# Reshaping a nanobody's interface with a SoFic-like C-terminal domain

The target is a bacterial protein containing an adenylyltransferase SoFic-like C-terminal domain, and the sequence used here may represent just one domain of it.

Target sequence: MLDGIIDTVQNTISLITQMKSTMAEVKHGVREKLPKIYSQDLLNHLFNGNHPYTKIEFIVEELGVSRITATKYLEQLVEHGFLTKQKIGRANYYINDPLYELLIAHS

Starting nanobody (VHH): EVQLVESGGGLVQPGGSLRLSCAASGFDFEYHYMYWVRQAPGKGLEWVSEIAPYLSLTKYPQSVRGRFTISRDNAKNTLYLQMNSLRPEDTAVYYCAKDEPGKRYRGGYFDGLVRGQGTLVTVSS

Backbone model:
């Protein structure tokens, strides 16, 4: 019982540490390469969601921007290698690949 | 025009090492996921390694994990594969490859990857 709790706490601390490091590197990269679209709200959305992906409608709802602006943000991030785009059914999903890989490695 | 030019192949004994290079031009190298794939004689293509365009996120299949290391130098538009502890089953033509910007190979067929001409690696006594 106690050993299992200690292992779970240690794994959680490791994941949180790696998420913070990954987020810092992505924030720095986006600020440097895409200063016109960089915002704290955009980057927090990419890392604070329940899933390592987003959609245009999520950006519209959370950031309060037009669909055209949300599309511009996401497509610029894709073009510069910060996200990858995958069509599933009729919807385009924008994947935060460093976060996705970190989450599946932890599970 | 997109060009991927592999080099560094050769004949090596089992347990030896080789370092492959891929000179890339004609696209924004720093924004693309890059790959090494290989084709053993009489066999299909096999994914060997992946490196992200940003961050040092790398992936390997179990067959080469711990023996092969992919790396990139975005300033020189060059991709590398360090191959250690080589085995006869690593004998293949090795190709440098890329996908479209914002795409990432997720398994399956290699239809969407652009490859170079390849470099032959032979591991034999």
């Amino acid at each position: 019982m106690l050993d299992g709790i200690i292992d779970t706490v240690q794994n959680t601390i490791s994941l949180i540490t790696q998420m913070k490091s990954t987020m810092a590197e992505v924030k720095h990269g986006v600020r440097e390469k895409l200063p016109k679209i960089y915002s704290q709200d955009l980057l927090n959305h990419l890392f604070n969601g329940n899933h390592p992906y987003t959609k245009i409608e999520f950006i519209v709802e959370e950031l309060g921007v037009s669909r055209i602006t949300a599309t511009k943000y996401l497509e610029q991030l894709v073009e510069h290698g910060f996200l990858t785009k995958q069509k599933i059914g009729r919807a385009n999903y924008y994947i935060n690949d460093p976060l996705y890989e970190l989450l599946i490695a932890h599970s | 025009e997109v060009q991927l030019v592999e080099s560094g192949g050769g004949l090596v004994q089992p347990g030896g090492s080789l370092r492959l290079s891929c000179a890339a031009s004609g696209f924004d190298f720093e924004y693309h996921y890059m790959y090494w794939v290989r084709q053993a004689p009489g066999k299909g293509l096999e994914w060997v390694s992946e490196i992200a365009p940003y961050l040092s996120l790398t992936k390997y299949p179990q067959s080469v994990r711990g023996r092969f290391t992919i790396s990139r130098d975005n300033a020189k538009n060059t991709l590398y594969l360090q191959m250690n502890s080589l085995r006869p089953e690593d004998t293949a033509v090795y190709y440098c490859a890329k996908d479209e910007p914002g795409k990432r190979y997720r398994g399956g067929y290699f239809d969407g990857l652009v490859r170079g001409q390849g470099t032959l690696v032979t591991v034999s006594s």

Numbering runs sequentially along each chain and follows no antibody scheme. The site on the target combines helical residues, including Glu25, Lys33, His80, Asp97, Pro98 and Glu101, with a loop from Gly81 to Leu83 and a strand from Thr84 to Gln86. It offers charged partners, nonpolar surface and exposed backbone to the nanobody's binding loops, CDR1, CDR2 and CDR3.

All structures and outcomes here are computed predictions, with no experimental confirmation. Each candidate is built from the best design so far, called the baseline, and compared with it.

## CDR2 near Pro98 and CDR3 near Thr84 of the target

The first candidate carries p.Leu55Val in CDR2 and is predicted to strengthen binding. Valine rests against the target's Glu25 and Pro98, as leucine does. Nearby, the nanobody's Ser56 gains hydrogen bonds to target Glu25 and its Tyr54 gains one to the backbone of target His80, although its Tyr33 loses contact with target Thr84 and Asp97. The shorter side chain may let the loop settle into better hydrogen-bonding geometry. This candidate becomes the baseline.

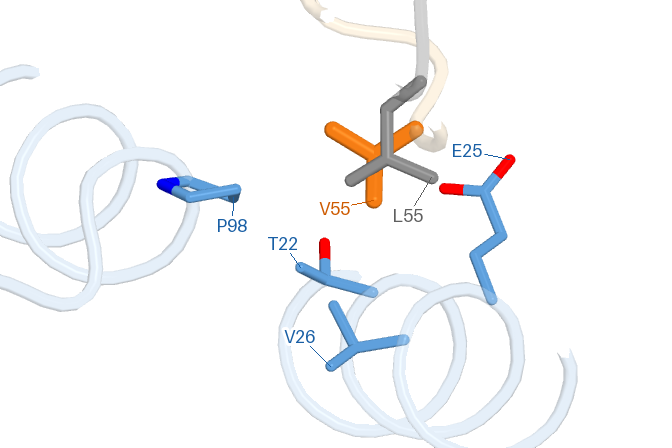
The p.Leu55Val substitution beside target Thr22, Glu25, Val26 and Pro98, with the old side chain gray, the new one orange and target residues blue. Here and below, any dashes link polar atoms that lie close in one sampled model; the text follows the consensus of the predictions, so the two can differ.

Reversing a charge in CDR3 with p.Lys103Glu is predicted to weaken binding. Either side chain only grazes the target's Thr84, so the contacts do not explain the result. The baseline keeps Lys103.

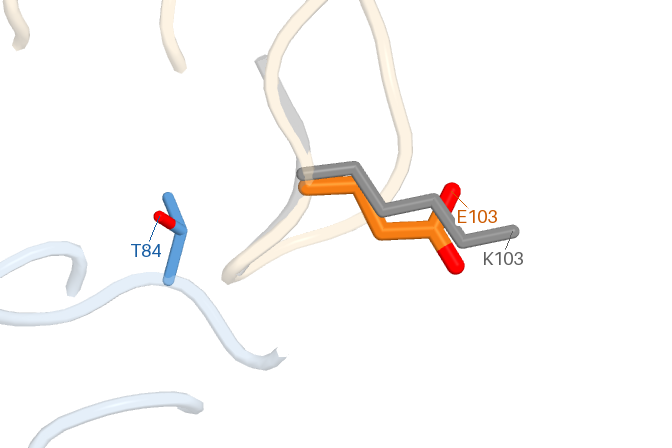
The p.Lys103Glu substitution next to target Thr84.

In CDR2, p.Ala52Met gives a better predicted binder. Alanine makes no lasting contact, whereas the long, flexible methionine reaches the target's Asp97, Pro98 and Glu101, apparently filling unused space. The nanobody's Tyr33 also returns to target Thr84 and Asp97, hydrogen-bonding to the latter, while its Leu57 leaves target Glu101. Met52 joins Val55 in the baseline.

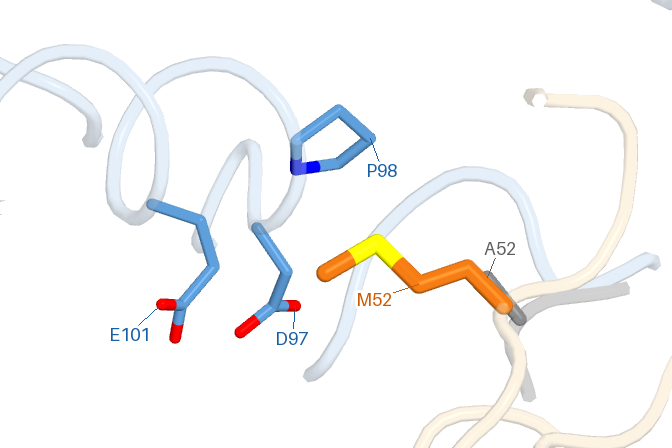
The p.Ala52Met substitution with target Asp97, Pro98 and Glu101.

## Around the target's His80 and across the binding loops

Removing a ring from CDR1 with p.Tyr31Ala is predicted to be harmless, though no improvement. Alanine still touches the target's His80, and the nanobody's Asp28 picks up a salt bridge to target Lys33. The ring may be dispensable, or the new bridge may offset its loss. Tyr31 stays in the baseline.

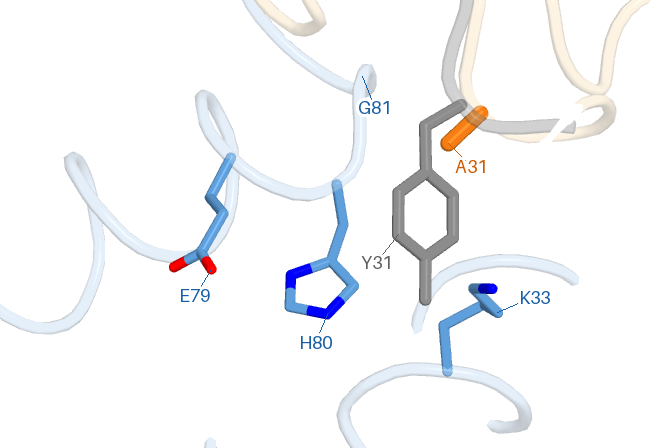
The p.Tyr31Ala substitution among target Lys33, Glu79, His80 and Gly81.

The combination p.Glu30Ser + p.Met52Ser + p.Val55Ala + p.Lys103Glu is predicted to impair binding severely. No reliable bound arrangement emerges, so only the old contacts can be read. The substitutions remove the charge that pairs with target Lys33 and shrink the side chains that cover target Glu25, Asp97, Pro98 and Glu101. These losses could add up, but no single substitution can be blamed, and none is adopted here.

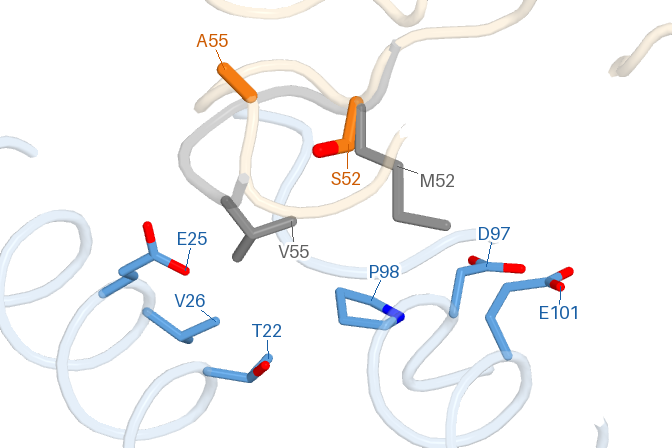
The p.Met52Ser + p.Val55Ala substitutions, with the variant laid onto the earlier design's pose, near target Glu25, Asp97, Pro98 and Glu101.

With p.Pro53Leu in CDR2, the nanobody is a much poorer predicted binder. Proline lies against the target's Gly81, while the leucine variant cannot be placed on the target with confidence. Glycine allows a close approach to its backbone, which may suit a compact ring, and proline's rigidity may also help shape CDR2. Pro53 is retained.

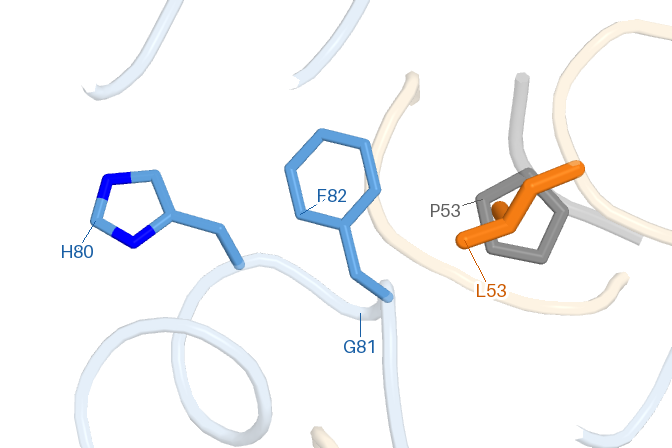
The p.Pro53Leu substitution beside target His80, Gly81 and Phe82.

Together, p.Asp28Thr + p.Asp99Thr + p.Lys103Glu + p.Arg106Tyr are predicted to improve binding. Nanobody positions 28 and 99 have no persistent target contact before or after, and position 103 still only brushes target Thr84. At position 106, arginine's hydrogen bond to target Thr84 and salt bridge to Asp97 give way to tyrosine's faint contact with target Gln86 and Asp97.

These contacts do not account for the gain, and the credit belongs to the set. All four substitutions enter the baseline, including p.Lys103Glu, which alone is predicted to be harmful in an earlier design. Its effect may depend on context, or the others may outweigh it.

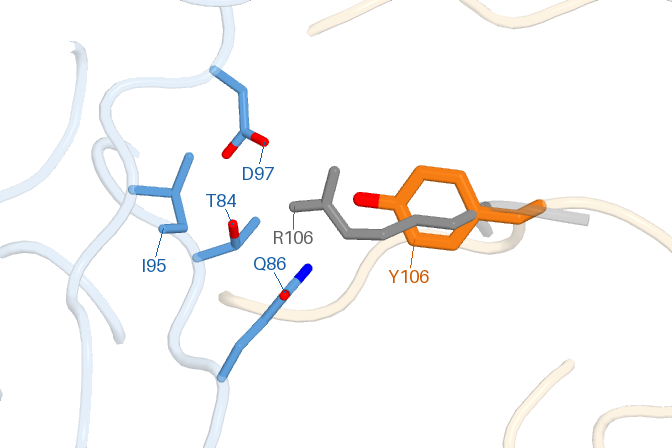
The p.Arg106Tyr substitution with target Thr84, Gln86, Ile95 and Asp97.

## The target's Gly81 loop and its flanks

Exchanging a ring for a charge in CDR2, p.Tyr54Arg is predicted to weaken binding greatly. In the baseline, tyrosine covers the target's Gly81 and Phe82 and hydrogen-bonds to the backbone of His80. Arginine keeps only the Phe82 contact. The nanobody's Ser56 also loses its hydrogen bonds to target Glu25, and its Arg104 no longer packs against target Asp97. Such scattered losses suggest that tyrosine helps seat the wider interface, and it remains in the baseline.

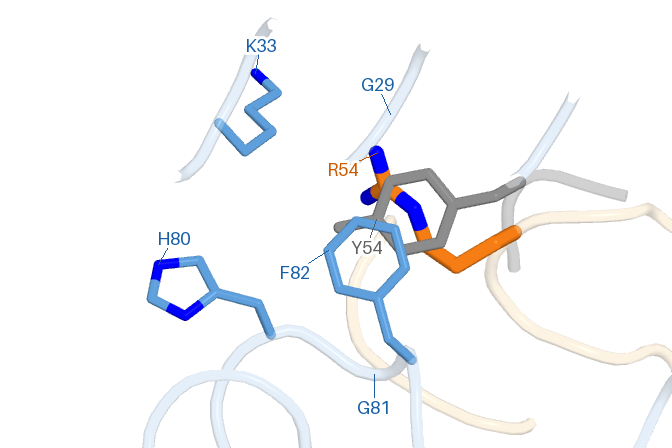
The p.Tyr54Arg substitution among target Gly29, Lys33, His80, Gly81 and Phe82.

In CDR3, p.Pro101Arg is predicted to be harmful. Proline leans on the target's Glu79, but arginine finds no stable partner, despite its complementary charge. The nanobody's Gly102 loses its backbone hydrogen bond to target Lys85, and its Tyr106 replaces its Tyr33 against target Thr84. Proline probably holds the neighboring backbone in a useful shape. The substitution is dropped.

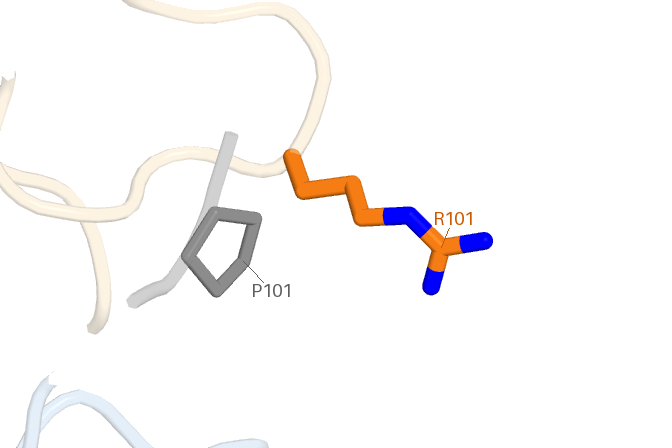
The p.Pro101Arg substitution, with the old binder laid onto the new pose and no target residue close enough to draw.

One residue along, p.Gly102Asn yields a poorer predicted binder. Glycine forms backbone-to-backbone hydrogen bonds with the target's Val78 and Lys85. Asparagine holds no consistent contact, and the nanobody's Pro101 comes away from target Glu79. Adding a side chain may hinder the close approach or backbone angles that glycine permits. The baseline is unchanged.

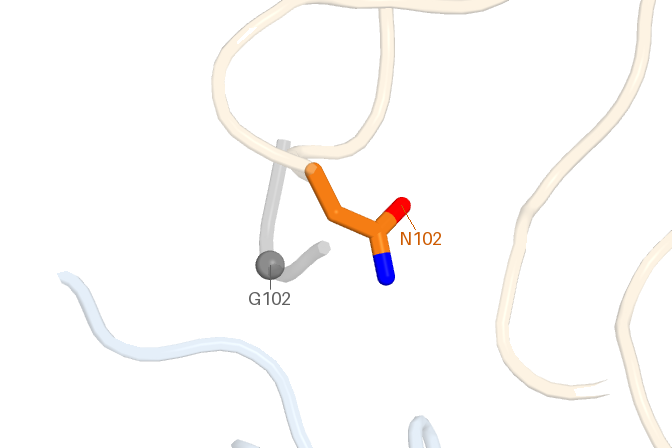
The p.Gly102Asn substitution, with the old binder laid onto the new pose and no target residue within drawing distance.

## The surface around the target's Glu25 and Pro98

Back in CDR2, p.Val55Gln is predicted to impair binding sharply. Valine touches both Glu25 and Pro98 of the target, whereas glutamine touches only Pro98. A longer, polar side chain seems a poor match for this spot, perhaps because its amide must shed water without gaining a hydrogen bond to the target. Val55 stays.

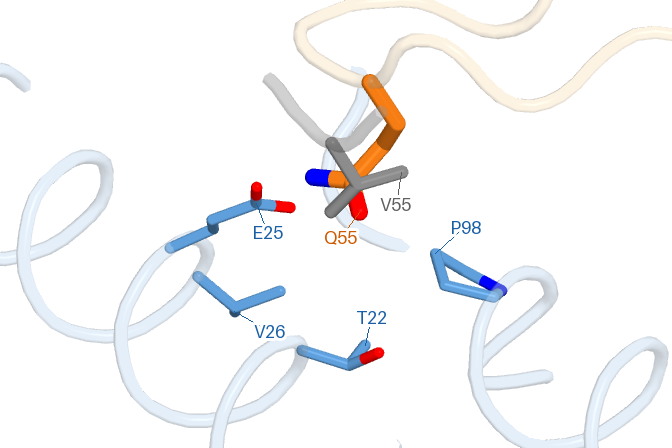
The p.Val55Gln substitution near target Thr22, Glu25, Val26 and Pro98.

The candidate p.Tyr33Leu + p.Pro53Leu + p.Tyr54Ile + p.Leu57Ile is a far poorer predicted binder. The nanobody's Leu33 merely skims target Thr84 and loses Asp97, while its Ile54 keeps target Phe82 but loses Gly81 and the hydrogen bond to His80. Its Leu53 still meets target Gly81, and its Ile57 touches target Glu101 as well as Pro98. Elsewhere, the backbone bond from nanobody Ser56 to target Glu25 disappears, as does the contact of nanobody Pro101 with target Glu79.

Aliphatic side chains cannot replace tyrosine's hydrogen bonds, which may matter here. However, p.Pro53Leu alone is predicted to be very harmful in an earlier baseline, so the cause remains unresolved. The whole set is discarded.

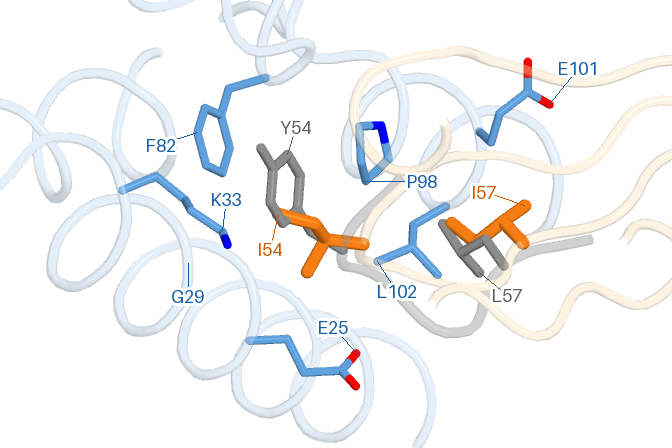
The p.Tyr54Ile + p.Leu57Ile substitutions with target Glu25, Gly29, Lys33, Phe82, Pro98, Glu101 and Leu102.

Introducing a small polar residue with p.Val55Ser is predicted to weaken binding greatly. Like glutamine, serine keeps the target's Pro98 and loses Glu25. Leucine reaches both yet fares less well than valine, so the series suggests that this position needs a side chain that is both nonpolar and compact. The baseline keeps valine.

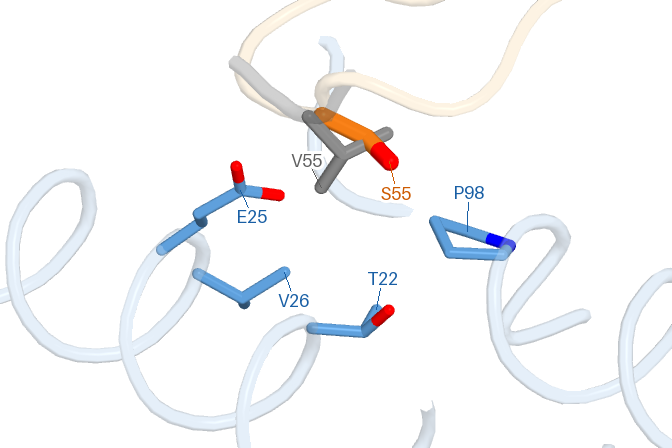
The p.Val55Ser substitution near target Thr22, Glu25, Val26 and Pro98.

## CDR3 and CDR1 along the target's acidic patch, strand and His80

In CDR3, p.Arg104Ile is predicted to be very harmful. Arginine lies along the target's Thr84, Asp97 and Glu101 and forms salt bridges with both acids. Isoleucine still touches Thr84 and Asp97, but it has no charge to pair and misses Glu101. The nanobody's Tyr33 also loses target Thr84. Packing alone appears insufficient on this acidic patch, and Arg104 is kept.

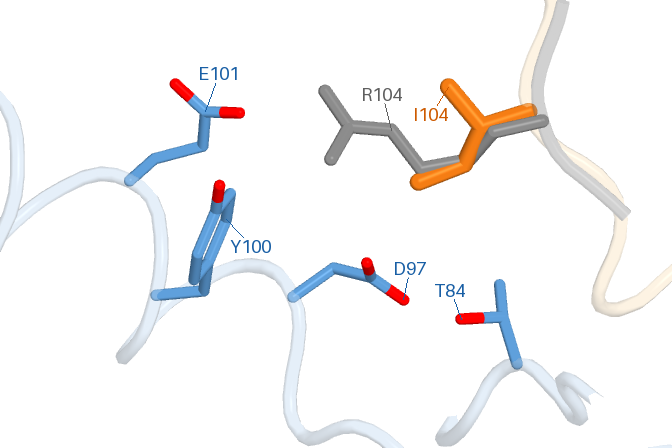
The p.Arg104Ile substitution with target Thr84, Asp97, Tyr100 and Glu101.

Adding a large ring system through p.Gly102Trp is predicted to impair binding. Tryptophan preserves the backbone hydrogen bond with target Lys85 but trades the one with Val78 for packing against that residue. As with asparagine, the nanobody's Pro101 loses target Glu79. The extra surface apparently fails to compensate for disturbing the backbone fit, so Gly102 stays.

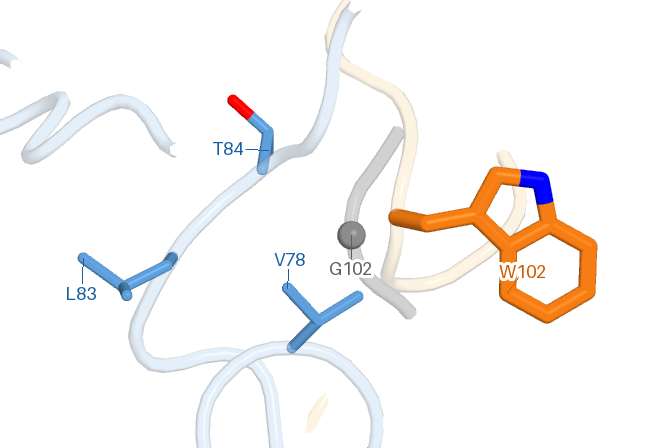
The p.Gly102Trp substitution beside target Val78, Leu83 and Thr84.

In CDR1, p.Tyr31Arg leaves predicted binding about the same. Arginine maintains the contact with target His80 and adds a hydrogen bond to it, while the nanobody's Pro53 slips off target Gly81. Taken with the alanine result, this points to a tolerant position. The baseline retains Tyr31.

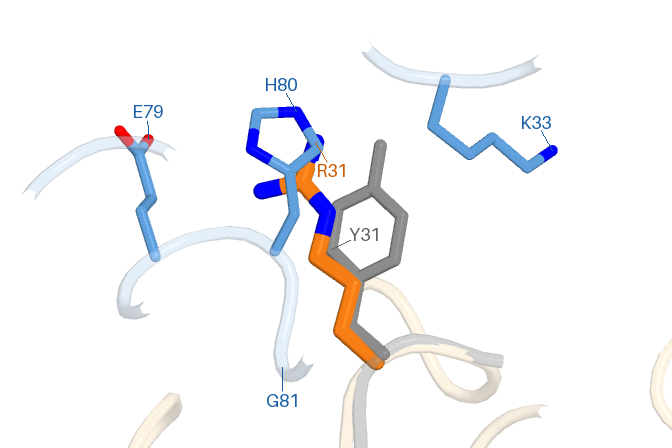
The p.Tyr31Arg substitution among target Lys33, Glu79, His80 and Gly81.

## The interface as a whole

The best design carries p.Asp28Thr + p.Ala52Met + p.Leu55Val + p.Asp99Thr + p.Lys103Glu + p.Arg106Tyr. It is a far better predicted binder than the starting nanobody, and its interface is modelled with confidence.

Final sequence: EVQLVESGGGLVQPGGSLRLSCAASGFTFEYHYMYWVRQAPGKGLEWVSEIMPYVSLTKYPQSVRGRFTISRDNAKNTLYLQMNSLRPEDTAVYYCAKTEPGERYYGGYFDGLVRGQGTLVTVSS

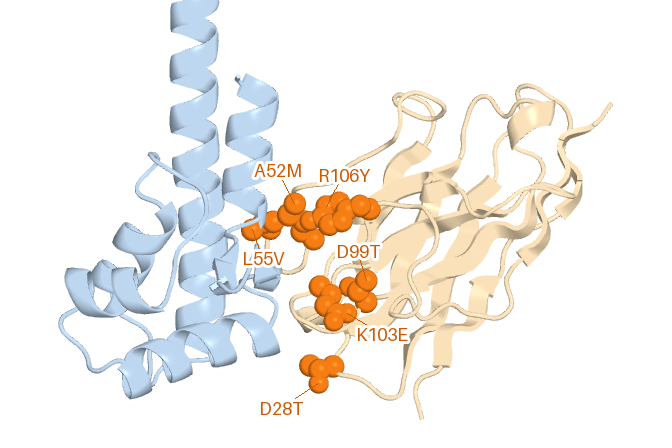
The whole final complex, with the target pale blue, the nanobody pale orange and side chains that differ from the start shown as orange spheres.

The predictions favor a closely fitted CDR2. This means a side chain with methionine's reach at position 52, proline at 53 against target Gly81, tyrosine at 54 for both packing and hydrogen bonding, and compact, nonpolar valine at 55 between target Glu25 and Pro98. In CDR3 they favor Pro101 and Gly102, which bring backbone to backbone, and Arg104, whose positive charge meets target Asp97 and Glu101.

The modelled interface also pairs the nanobody's Glu30, Tyr33, Ser56 and Lys59 with the target's Lys33, Asp97, Glu25 and Glu101, respectively, though no candidate tests those nanobody positions alone. Position 31 accepts quite different side chains, and the salt bridge from position 106 can be given up, at least alongside other changes. The predictions argue against polar residues at 55, leucine at 53, arginine at 54 or 101, added bulk at 102, and loss of the positive charge at 104.